# Design review: a helical minibinder against a Vagococcus ATP-grasp protein

The starting design is a 64-residue minibinder made of two helices and a connecting loop. Both helices lie against a largely helical surface of the target, an ATP-grasp domain-containing protein from Vagococcus.

Target sequence: MSKLYIQGQTIGIVGGGHLARMLTLTAHKLGLKVAILDPHEHCQASAVADWHIQGEYHNEVYLMQLNQMSDFIIFEYTSYVESQTLPLLKNLPQGLAVLELAHHRLDERRFLNESAVNIPPFEIVHNLVEVYEALESIGFPCVLKTVRRTHTQDDYFEIKELSDVKNAQHLFKEGPCLLESEIPYSKEIRVSVVSNGEDAPVFFPIVEKKLLTGRLEGYYSNANLLREEQDEVYRIAEILSDSLAVQGILTIKMKINEFGIIYVTGFEPTTLDDGIYSEVACSMSQFEAHIRGLCGWPLPLVTVLGEWLTVPIRQAQYSLAVTQLPFQADWRFLFYGQKRAEFDENSLLGHVLIPAEDRNEAIAKMISSHIWND

Starting design: SRYAEYERRQDELFKEYWKDYRELAERRKNARDDEEDDEIVEEYIEYHLAFQREQRELEREYLR

Folding the sequences together gives this model.
């Protein structure tokens, strides 16, 4: 029987960004308190959390302080996981093994290799000599990724041609790397599954990630897939959720090639930006489902209202986005904080959800608003 | 090859670890109370740390 957590208890969140903010607001609606650990004084969740420990994500002293204050701990991002301190935490309903797999790219790939799913070809490489050797089988384009994620440095490098390889030496500073093929895809999708550790899992709509204009990325809340593609996506999600013994949310990242073959590219045992639409469009949001699942509560089936395009609002777009508030009755705005001088132009400040039953109309309205100049 | 043998050993180590993790997850579902669950988790933590040590030992041997 999974542990039951109830109103009045405290969730500790490692991380204080916008997803931690969304989880905090949802936790409050469910009668729970939230403590966060984040080094930034004005992190987006600090204004709503019951307590804010200002400290580095990996610092053992601050992690132990958070652990003492909390009935259980969760991670906003798997990049905040530290393998040496993770076993010291009292209660991890997300699961120690699942968090380590999502943090450690090679163990994640080993797990996926043992599952009945397709994954992109990969090899483990320890230096540039091994990269040159592996390229004979992996080919171009490919990506070199660190095995262990770091939150303070770039942890991947794109290799499009042989001359790029010499510039990747810095990735080996922390140990071995993963060299992975970039398989051409027609669609990039994500599916979320939630469990309370006891009952059959609950599935969310399949989300499609798209480049909207140049470098601007957005998410459509209902991927345009063939029925057999949808069936395969949910089969994969059920297999992986069961194999991992998921409690809370699991989001699975996939790519579909031009022939309809689905490749799993990774998974995250936490909420992501592709789930933000659920706050306005689902009978139970992904944030509520995650917390209910972690607490051992029953999970109802999810019903969905409408189709949505999720677009980020960054510092560069903030002022123009605000001007749209009085004119866009059907748009749903989520702001995580205010514009600040110390933020760079790419700092995330919010999202907008645009009705997208007609995707061409949604894009046209997005463009005509002039919020996103790219 | 030396690389192929290293990878084979890492894969086998992971398979054994994951099998034991699945058994642990099932034992936790059947735990009678929080005290029994805590004991199961403590046992798992020790096993997980041993797995990580063995992973690092294999890597160290390969890099020698």
């Amino acid at each position: 029987m999974s542990k039951l957590y109830i109103q009045g208890q405290t969730i500790g969140i490692v991380g204080g960004g916008h997803l931690a903010r969304m989880l905090t607001l949802t936790a409050h609606k469910l009668g729970l308190k939230v403590a966060i650990l984040d080094p930034h004084e004005h992190c987006q969740a600090s204004a709503v959390a019951d307590w804010h420990i200002q400290g580095e994500y990996h610092n053992e002293v601050y992690l132990m302080q958070l652990n003492q204050m909390s009935d259980f701990i969760i991670f906003e991002y798997t990049s905040y996981v530290e393998s040496q301190t993770l076993p010291l935490l009292k209660n991890l309903p997300q699961g120690l093994a699942v968090l380590e797999l999502a943090h450690h790219r090679l163990d994640e790939r080993r797990f996926l290799n043992e599952s009945a799913v397709n994954i992109p070809p990969f090899e483990i490489v320890h230096n540039l000599v091994e990269v040159y050797e592996a390229l004979e089988s992996i080919g171009f384009p490919c990506v070199l990724k660190t095995v262990r994620r770091t939150h303070t440095q770039d942890d991947y490098f794109e290799i499009k041609e042989l001359s790029d390889v010499k510039n990747a030496q810095h990735l080996f500073k922390e140990g071995p790397c993963l060299l992975e093929s970039e398989i051409p895809y027609s669609k990039e999708i994500r599916v979320s599954v939630v469990s309370n550790g006891e009952d059959a899992p609950v599935f969310f709509p399949i989300v499609e990630k798209k480049l909207l204009t140049g470098r601007l990325e957005g998410y459509y809340s209902n991927a345009n897939l063939l029925r057999e593609e949808q069936d395969e996506v949910y089969r994969i999600a059920e297999i992986l959720s069961d194999s991992l013994a998921v409690q809370g949310i699991l989001t699975i990242k996939m790519k579909i090639n031009e022939f309809g073959i689905i490749y799993v590219t990774g998974f995250e045992p936490t909420t992501l930006d592709d789930g933000i639409y659920s706050e306005v469009a689902c009978s139970m949001s992904q944030f509520e489902a995650h917390i209910r699942g972690l607490c051992g509560w029953p999970l109802p089936l999810v019903t969905v209202l409408g189709e949505w395009l999720t677009v980020p609002i960054r510092q560069a777009q903030y002022s123009l986005a605000v001007t749209q508030l009085p004119f866009q009755a059907d748009w749903r705005f989520l702001f995580y904080g205010q514009k600040r001088a110390e933020f760079d132009e790419n700092s995330l400040l919010g999202h907008v959800l645009i009705p997208a039953e007609d995707r061409n109309e949604a894009i046209a309205k997005m463009i005509s608003s002039h919020i996103w100049n790219d | 090859s030396r690389y192929a043998e290293y990878e084979r050993r890492q894969d086998e180590l992971f398979k054994e670890y994951w099998k034991d993790y699945r058994e642990l997850a099932e034992r936790r579902k059947n735990a009678r109370d929080d005290e029994e669950d805590d004991e199961i988790v403590e046992e798992y933590i020790e096993y997980h740390l041993a797995f990580q040590r063995e992973q690092r030992e294999l890597e160290r041997e390969y890099l020698r």

All structures and outcomes here are computed predictions, so real binding may differ.

On the binder's first helix, F14, W18 and Y21 cover a hydrophobic patch formed by the target's A97, L101, F111 and L244, while binder E7 and D11 form salt bridges with target R110. On the second helix, Y44 and H48 rest against target L96, and binder Q52 and Q55 hydrogen-bond to target E100 and D107, respectively. The loop end of the binder meets the target's M1 and K3, and the opposite end lies by target I124 and H126.

Each design below modifies the incumbent, meaning the best design so far, and is compared with it.

## 1. D33→G

Binder D33 sits in the loop and has no lasting contact with the target. With glycine there, the design is predicted to bind worse, and the starting design remains the incumbent.

The variant cannot be placed reliably on the target, and no contact of D33 explains why. Glycine allows more backbone motion, which might loosen the turn that holds the helices in register.

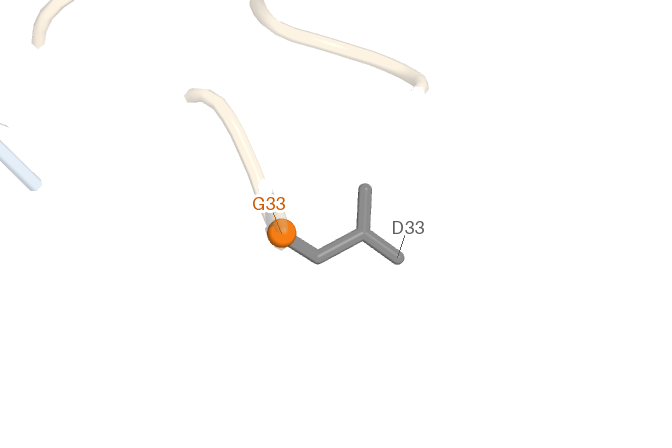
D33→G is laid onto the starting pose, with the old side chain in gray and the new residue in orange; target residues, blue in close-ups, are too distant to appear. The close-ups each come from a single predicted structure, whose polar contacts are dashed; the text goes by what most predictions agree on, which may be fewer bonds.

## 2. D34→L

Near the start of the second helix, D34 leans against target K3. Replacing it with leucine gives a design that is predicted to bind worse, so the change is dropped.

No dependable binding mode emerges. Leucine removes a negative charge beside a target lysine, and it may also forfeit the stability that aspartate often lends to the first turn of a helix.

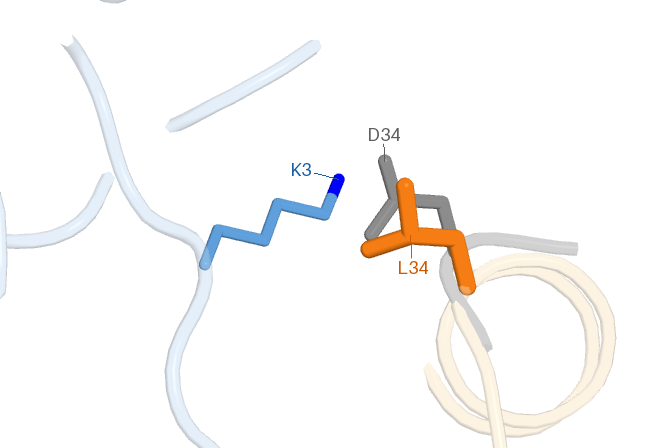
The binder's D34→L change is shown beside target K3.

## 3. Q55→M

This change puts methionine on the second helix in place of Q55, which hydrogen-bonds to target D107. The result is predicted to bind worse, and the incumbent stands.

Its position on the target is uncertain. Methionine is about as long as glutamine but cannot donate a hydrogen bond, so it probably leaves the target's carboxylate short of a partner.

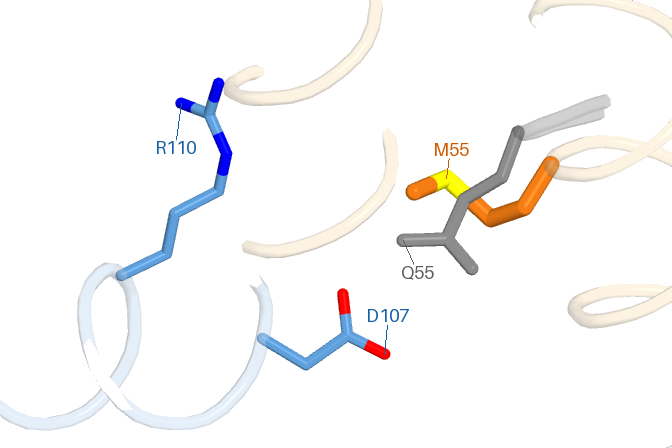
Q55→M on the binder appears with target D107 and R110.

## 4. Y21→W and Y62→N

Binder Y21, on the first helix, touches target A97 and hydrogen-bonds to the backbone of target L244. Binder Y62, late in the second, lies against target H126 and hydrogen-bonds to target E130. With tryptophan at 21 and asparagine at 62, the design is predicted to bind worse. Neither change is kept.

The prediction offers no trustworthy arrangement of the complex. Tryptophan is bulkier than tyrosine and lacks its hydroxyl, while asparagine gives up both ring surface and reach. Either could be responsible.

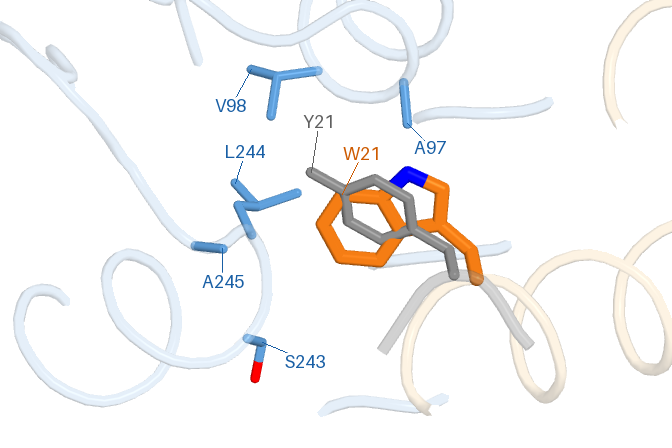
The binder's Y21→W change is drawn among target A97, V98, S243, L244 and A245.

## 5. E7→D and Q55→R

On the first helix, E7 forms a salt bridge with target R110 and touches target I124. It is shortened to aspartate, while Q55, the partner of target D107, becomes arginine. This design is predicted to bind better and becomes the incumbent.

Binder D7 stays against target I124 and trades its salt bridge for a hydrogen bond to target H126. Binder R55 forms a salt bridge with target D107 and lies along target H104, hydrogen-bonding to it, though it also nears the positive charge of target R148. Elsewhere, binder E59 pairs with that arginine and binder H48 reaches target P87, while binder K15 loses its bridge to target E114.

A long, positive side chain plausibly suits the acidic site, but this comparison cannot divide the credit between the two changes.

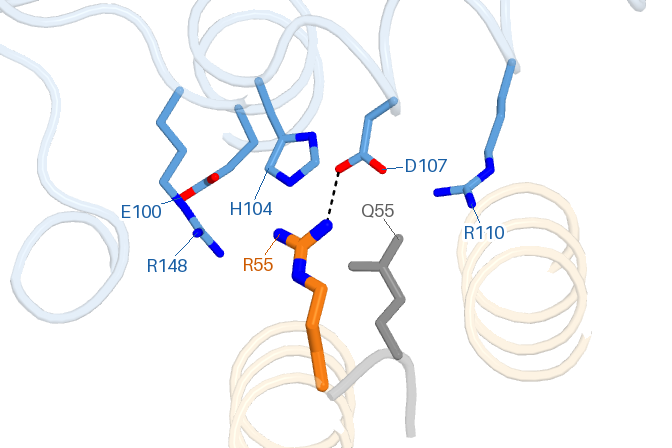
Binder Q55→R is shown with target E100, H104, D107, R110 and R148.

## 6. A31→E and R55→K

Loop residue A31, which only grazes target M1, becomes glutamate. Binder R55, which engages target H104 and D107, becomes lysine. Together they give a design predicted to bind worse, and both are set aside.

Binder E31 makes a backbone hydrogen bond with target M1. Binder K55 forms salt bridges with target E100 and D107, but it loses the contact with target H104 and remains near target R148. Positive charge alone may not replace arginine's broad, hydrogen-bonding head, although the loop change could also contribute.

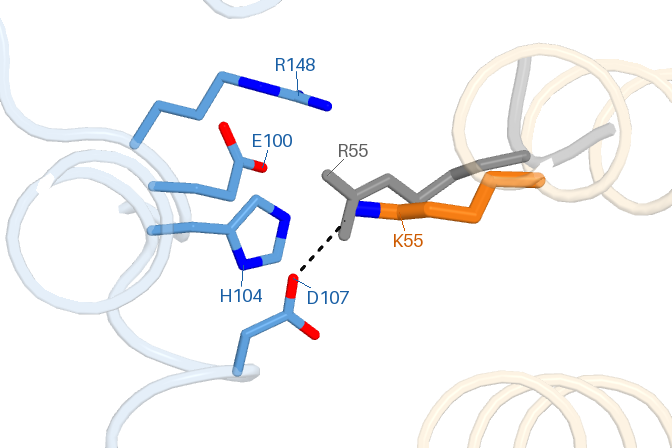
Target E100, H104, D107 and R148 surround the binder's R55→K change.

## 7. Q52→N and Y62→S

Two side chains on the second helix are shortened. In the incumbent, Q52 is in marginal contact with target S83 and E100, and Y62 rests against target H126. The variant is predicted to bind worse and is not carried forward.

It settles into no clear position on the target. As in design 4, losing the ring at binder position 62 is a possible cause, but in both cases a second change prevents a firm conclusion.

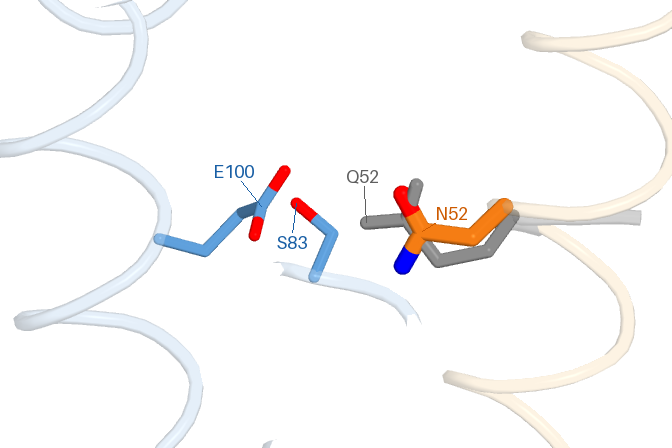
The binder's Q52→N change is shown near target S83 and E100.

## 8. Y6→K

Early in the first helix, Y6 brushes target H126 and P176. A lysine in its place yields a design that is predicted to bind worse, so tyrosine stays.

Binder K6 finds no consistent partner, although contacts appear between binder W18 and target A97 and between binder I45 and target P87. These contacts do little to explain the outcome. The ring may support the binder's own fold or the edge of the interface.

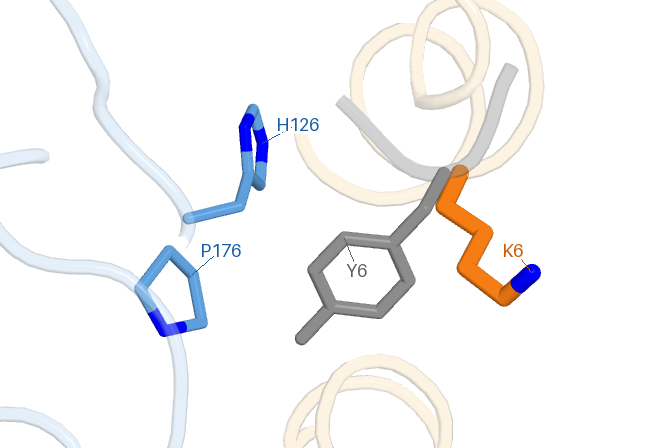
Y6→K on the binder is drawn with target H126 and P176.

## 9. D11→E and D37→F

Binder D11, which forms a salt bridge with target R110, is lengthened to glutamate. Binder D37, on the second helix and without a regular target partner, becomes phenylalanine. The combination is predicted to bind better, and both changes enter the incumbent.

Binder F37 lies against target M1 and K3, and the binder's K29, A31 and D34 also gain contacts with M1. Binder E11 still touches target R110, but it lacks the salt bridge and sits near the like-charged target E114. The contacts suggest that the new ring helps anchor the loop end, though neither change is tested alone.

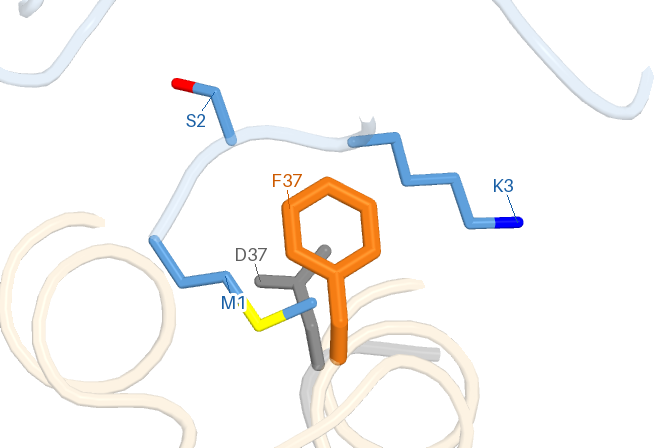
The binder's D37→F change appears beside target M1, S2 and K3.

## 10. H48→F

Midway along the second helix, H48 contacts target L96 and E100. With phenylalanine as the only change, the design is predicted to bind better and takes over as the incumbent.

Binder F48 keeps both neighbors and also rests against target P87. A larger, nonpolar ring probably fits the proline and leucine surfaces more closely than histidine does. The gain comes even though binder R55 now lies near the positive target R110.

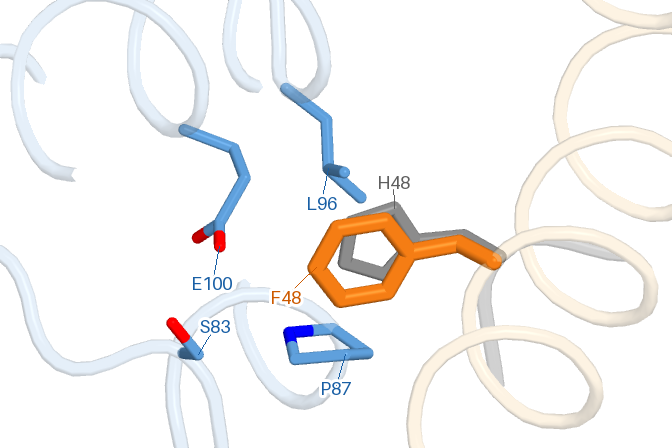
Binder H48→F is shown among target S83, P87, L96 and E100.

## 11. R55→Q

In the incumbent, R55 forms salt bridges with target E100 and D107 and both touches and hydrogen-bonds to target H104, with target R110 and R148 close by. Returning it to glutamine produces a design predicted to bind far worse. Arginine is retained.

Binder Q55 makes only a hydrogen bond to target D107, and binder Q52 loses its bond to target E100. Because this change isolates position 55, it suggests that arginine's favorable contacts comfortably outweigh any repulsion from the target's arginines.

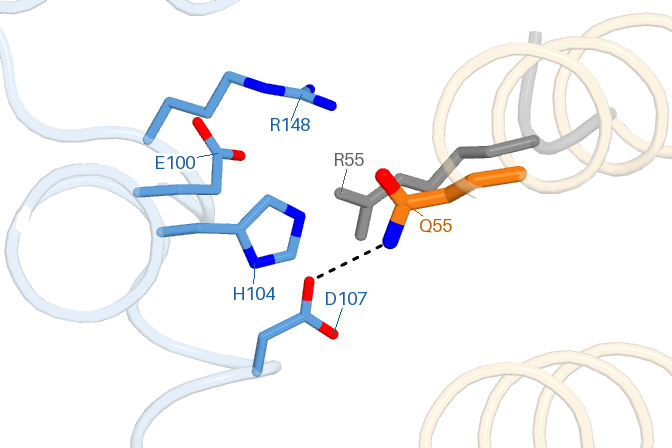
R55→Q on the binder is drawn with target E100, H104, D107 and R148.

## 12. K15→R and E59→Q

Binder K15, on the first helix, is in faint contact with target E114, as is binder E59, on the second, with target R148. They become arginine and glutamine, respectively. This pairing is predicted to bind far worse, leaving the incumbent in place.

Binder R15 gains a salt bridge with target E114, while binder Q59 just reaches target E174. The contacts alone do not account for so large a loss. One possibility is that the acid at 59 offsets the positive charge where binder R55 approaches target R148, but the two changes cannot be separated.

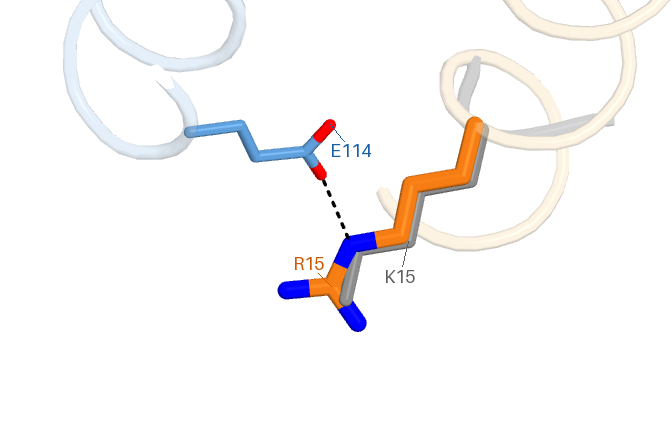
The binder's K15→R change is shown next to target E114.

## 13. A31→S and R55→M

In the loop, A31 now sits against target M1 and is changed to serine. Binder R55, which engages target E100, H104 and D107, is changed to methionine. The design is predicted to bind far worse, and neither change is adopted.

There is no reliable placement from which to read new contacts. Methionine offers neither charge nor a hydrogen-bond donor, a likely cost in light of designs 3 and 11. Any share due to serine is unresolved.

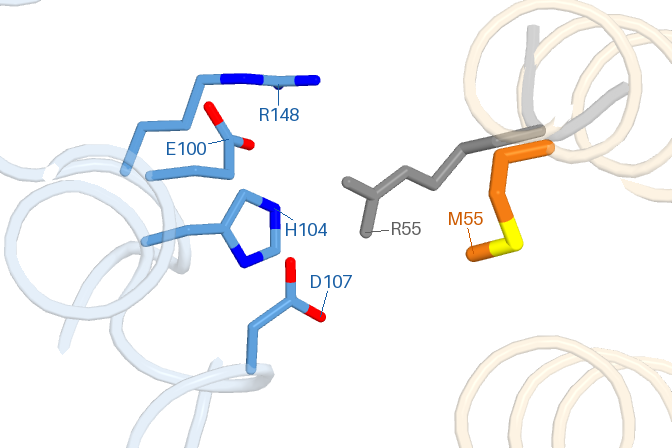
Binder R55→M appears alongside target E100, H104, D107 and R148.

## 14. Q10→D

On the first helix, Q10 makes only glancing contact with target R110. The aspartate version is predicted to bind better, making it the new incumbent.

Binder D10 forms a salt bridge with target R110, an interaction that binder positions 7 and 11 supply in the starting design. Regaining it apparently outweighs the closeness of the acidic target D107 and the loss of the bonds from binder Q52 and R55 to target E100.

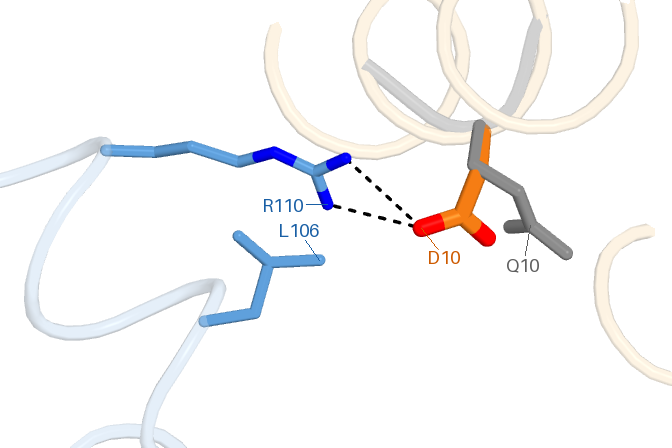
The binder's Q10→D change is drawn with target L106 and R110.

## The resulting design

Design 14 is the best overall, carrying E7→D, Q10→D, D11→E, D37→F, H48→F and Q55→R. It is predicted to bind far better than the starting design, and its interface is modelled with confidence.

Final sequence: SRYAEYDRRDEELFKEYWKDYRELAERRKNARDDEEFDEIVEEYIEYFLAFQRERRELEREYLR

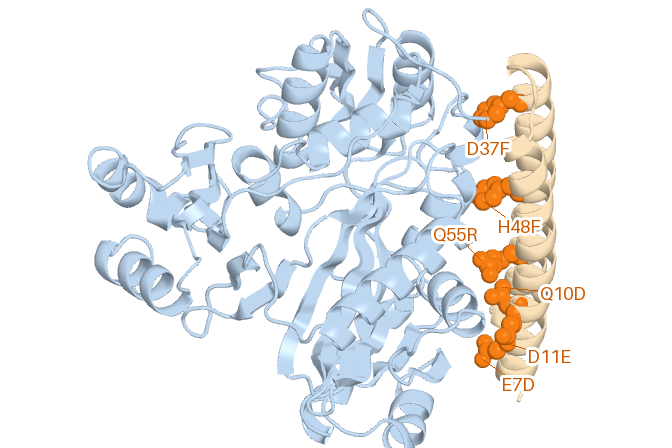
The whole final complex shows the target in pale blue and the binder in pale orange, with side chains that differ from the start as orange spheres.

## What this target wants from a binder

The predictions favor an aromatic core flanked by well-placed charges. Binder F14, W18 and Y21 cover the target's A97, L101, F111 and L244, while binder Y44 and F48 cover the surface around target L96 and P87. Within this core, only phenylalanine at 48 is supported by an isolated change, and the roles of the others are inferred from contacts. A ring at binder position 37, against target M1 and K3, also appears useful.

Among the charged positions, the clearest preference is for arginine at binder 55, where it reaches both H104 and D107 of the target. Aspartate is favored at binder 10, facing target R110. Less directly, the predictions support aspartate at binder 7 near target H126 and an acid at binder 59 near target R148.

The predictions argue against neutral side chains at binder 55, glycine at 33, leucine at 34 and lysine at 6. Shrinking binder Y62 is also suspect, though it is tested only alongside other changes. An extra salt bridge is not enough reason to keep a design, since the one that gains a bridge from binder R15 to target E114 is still predicted to bind far worse.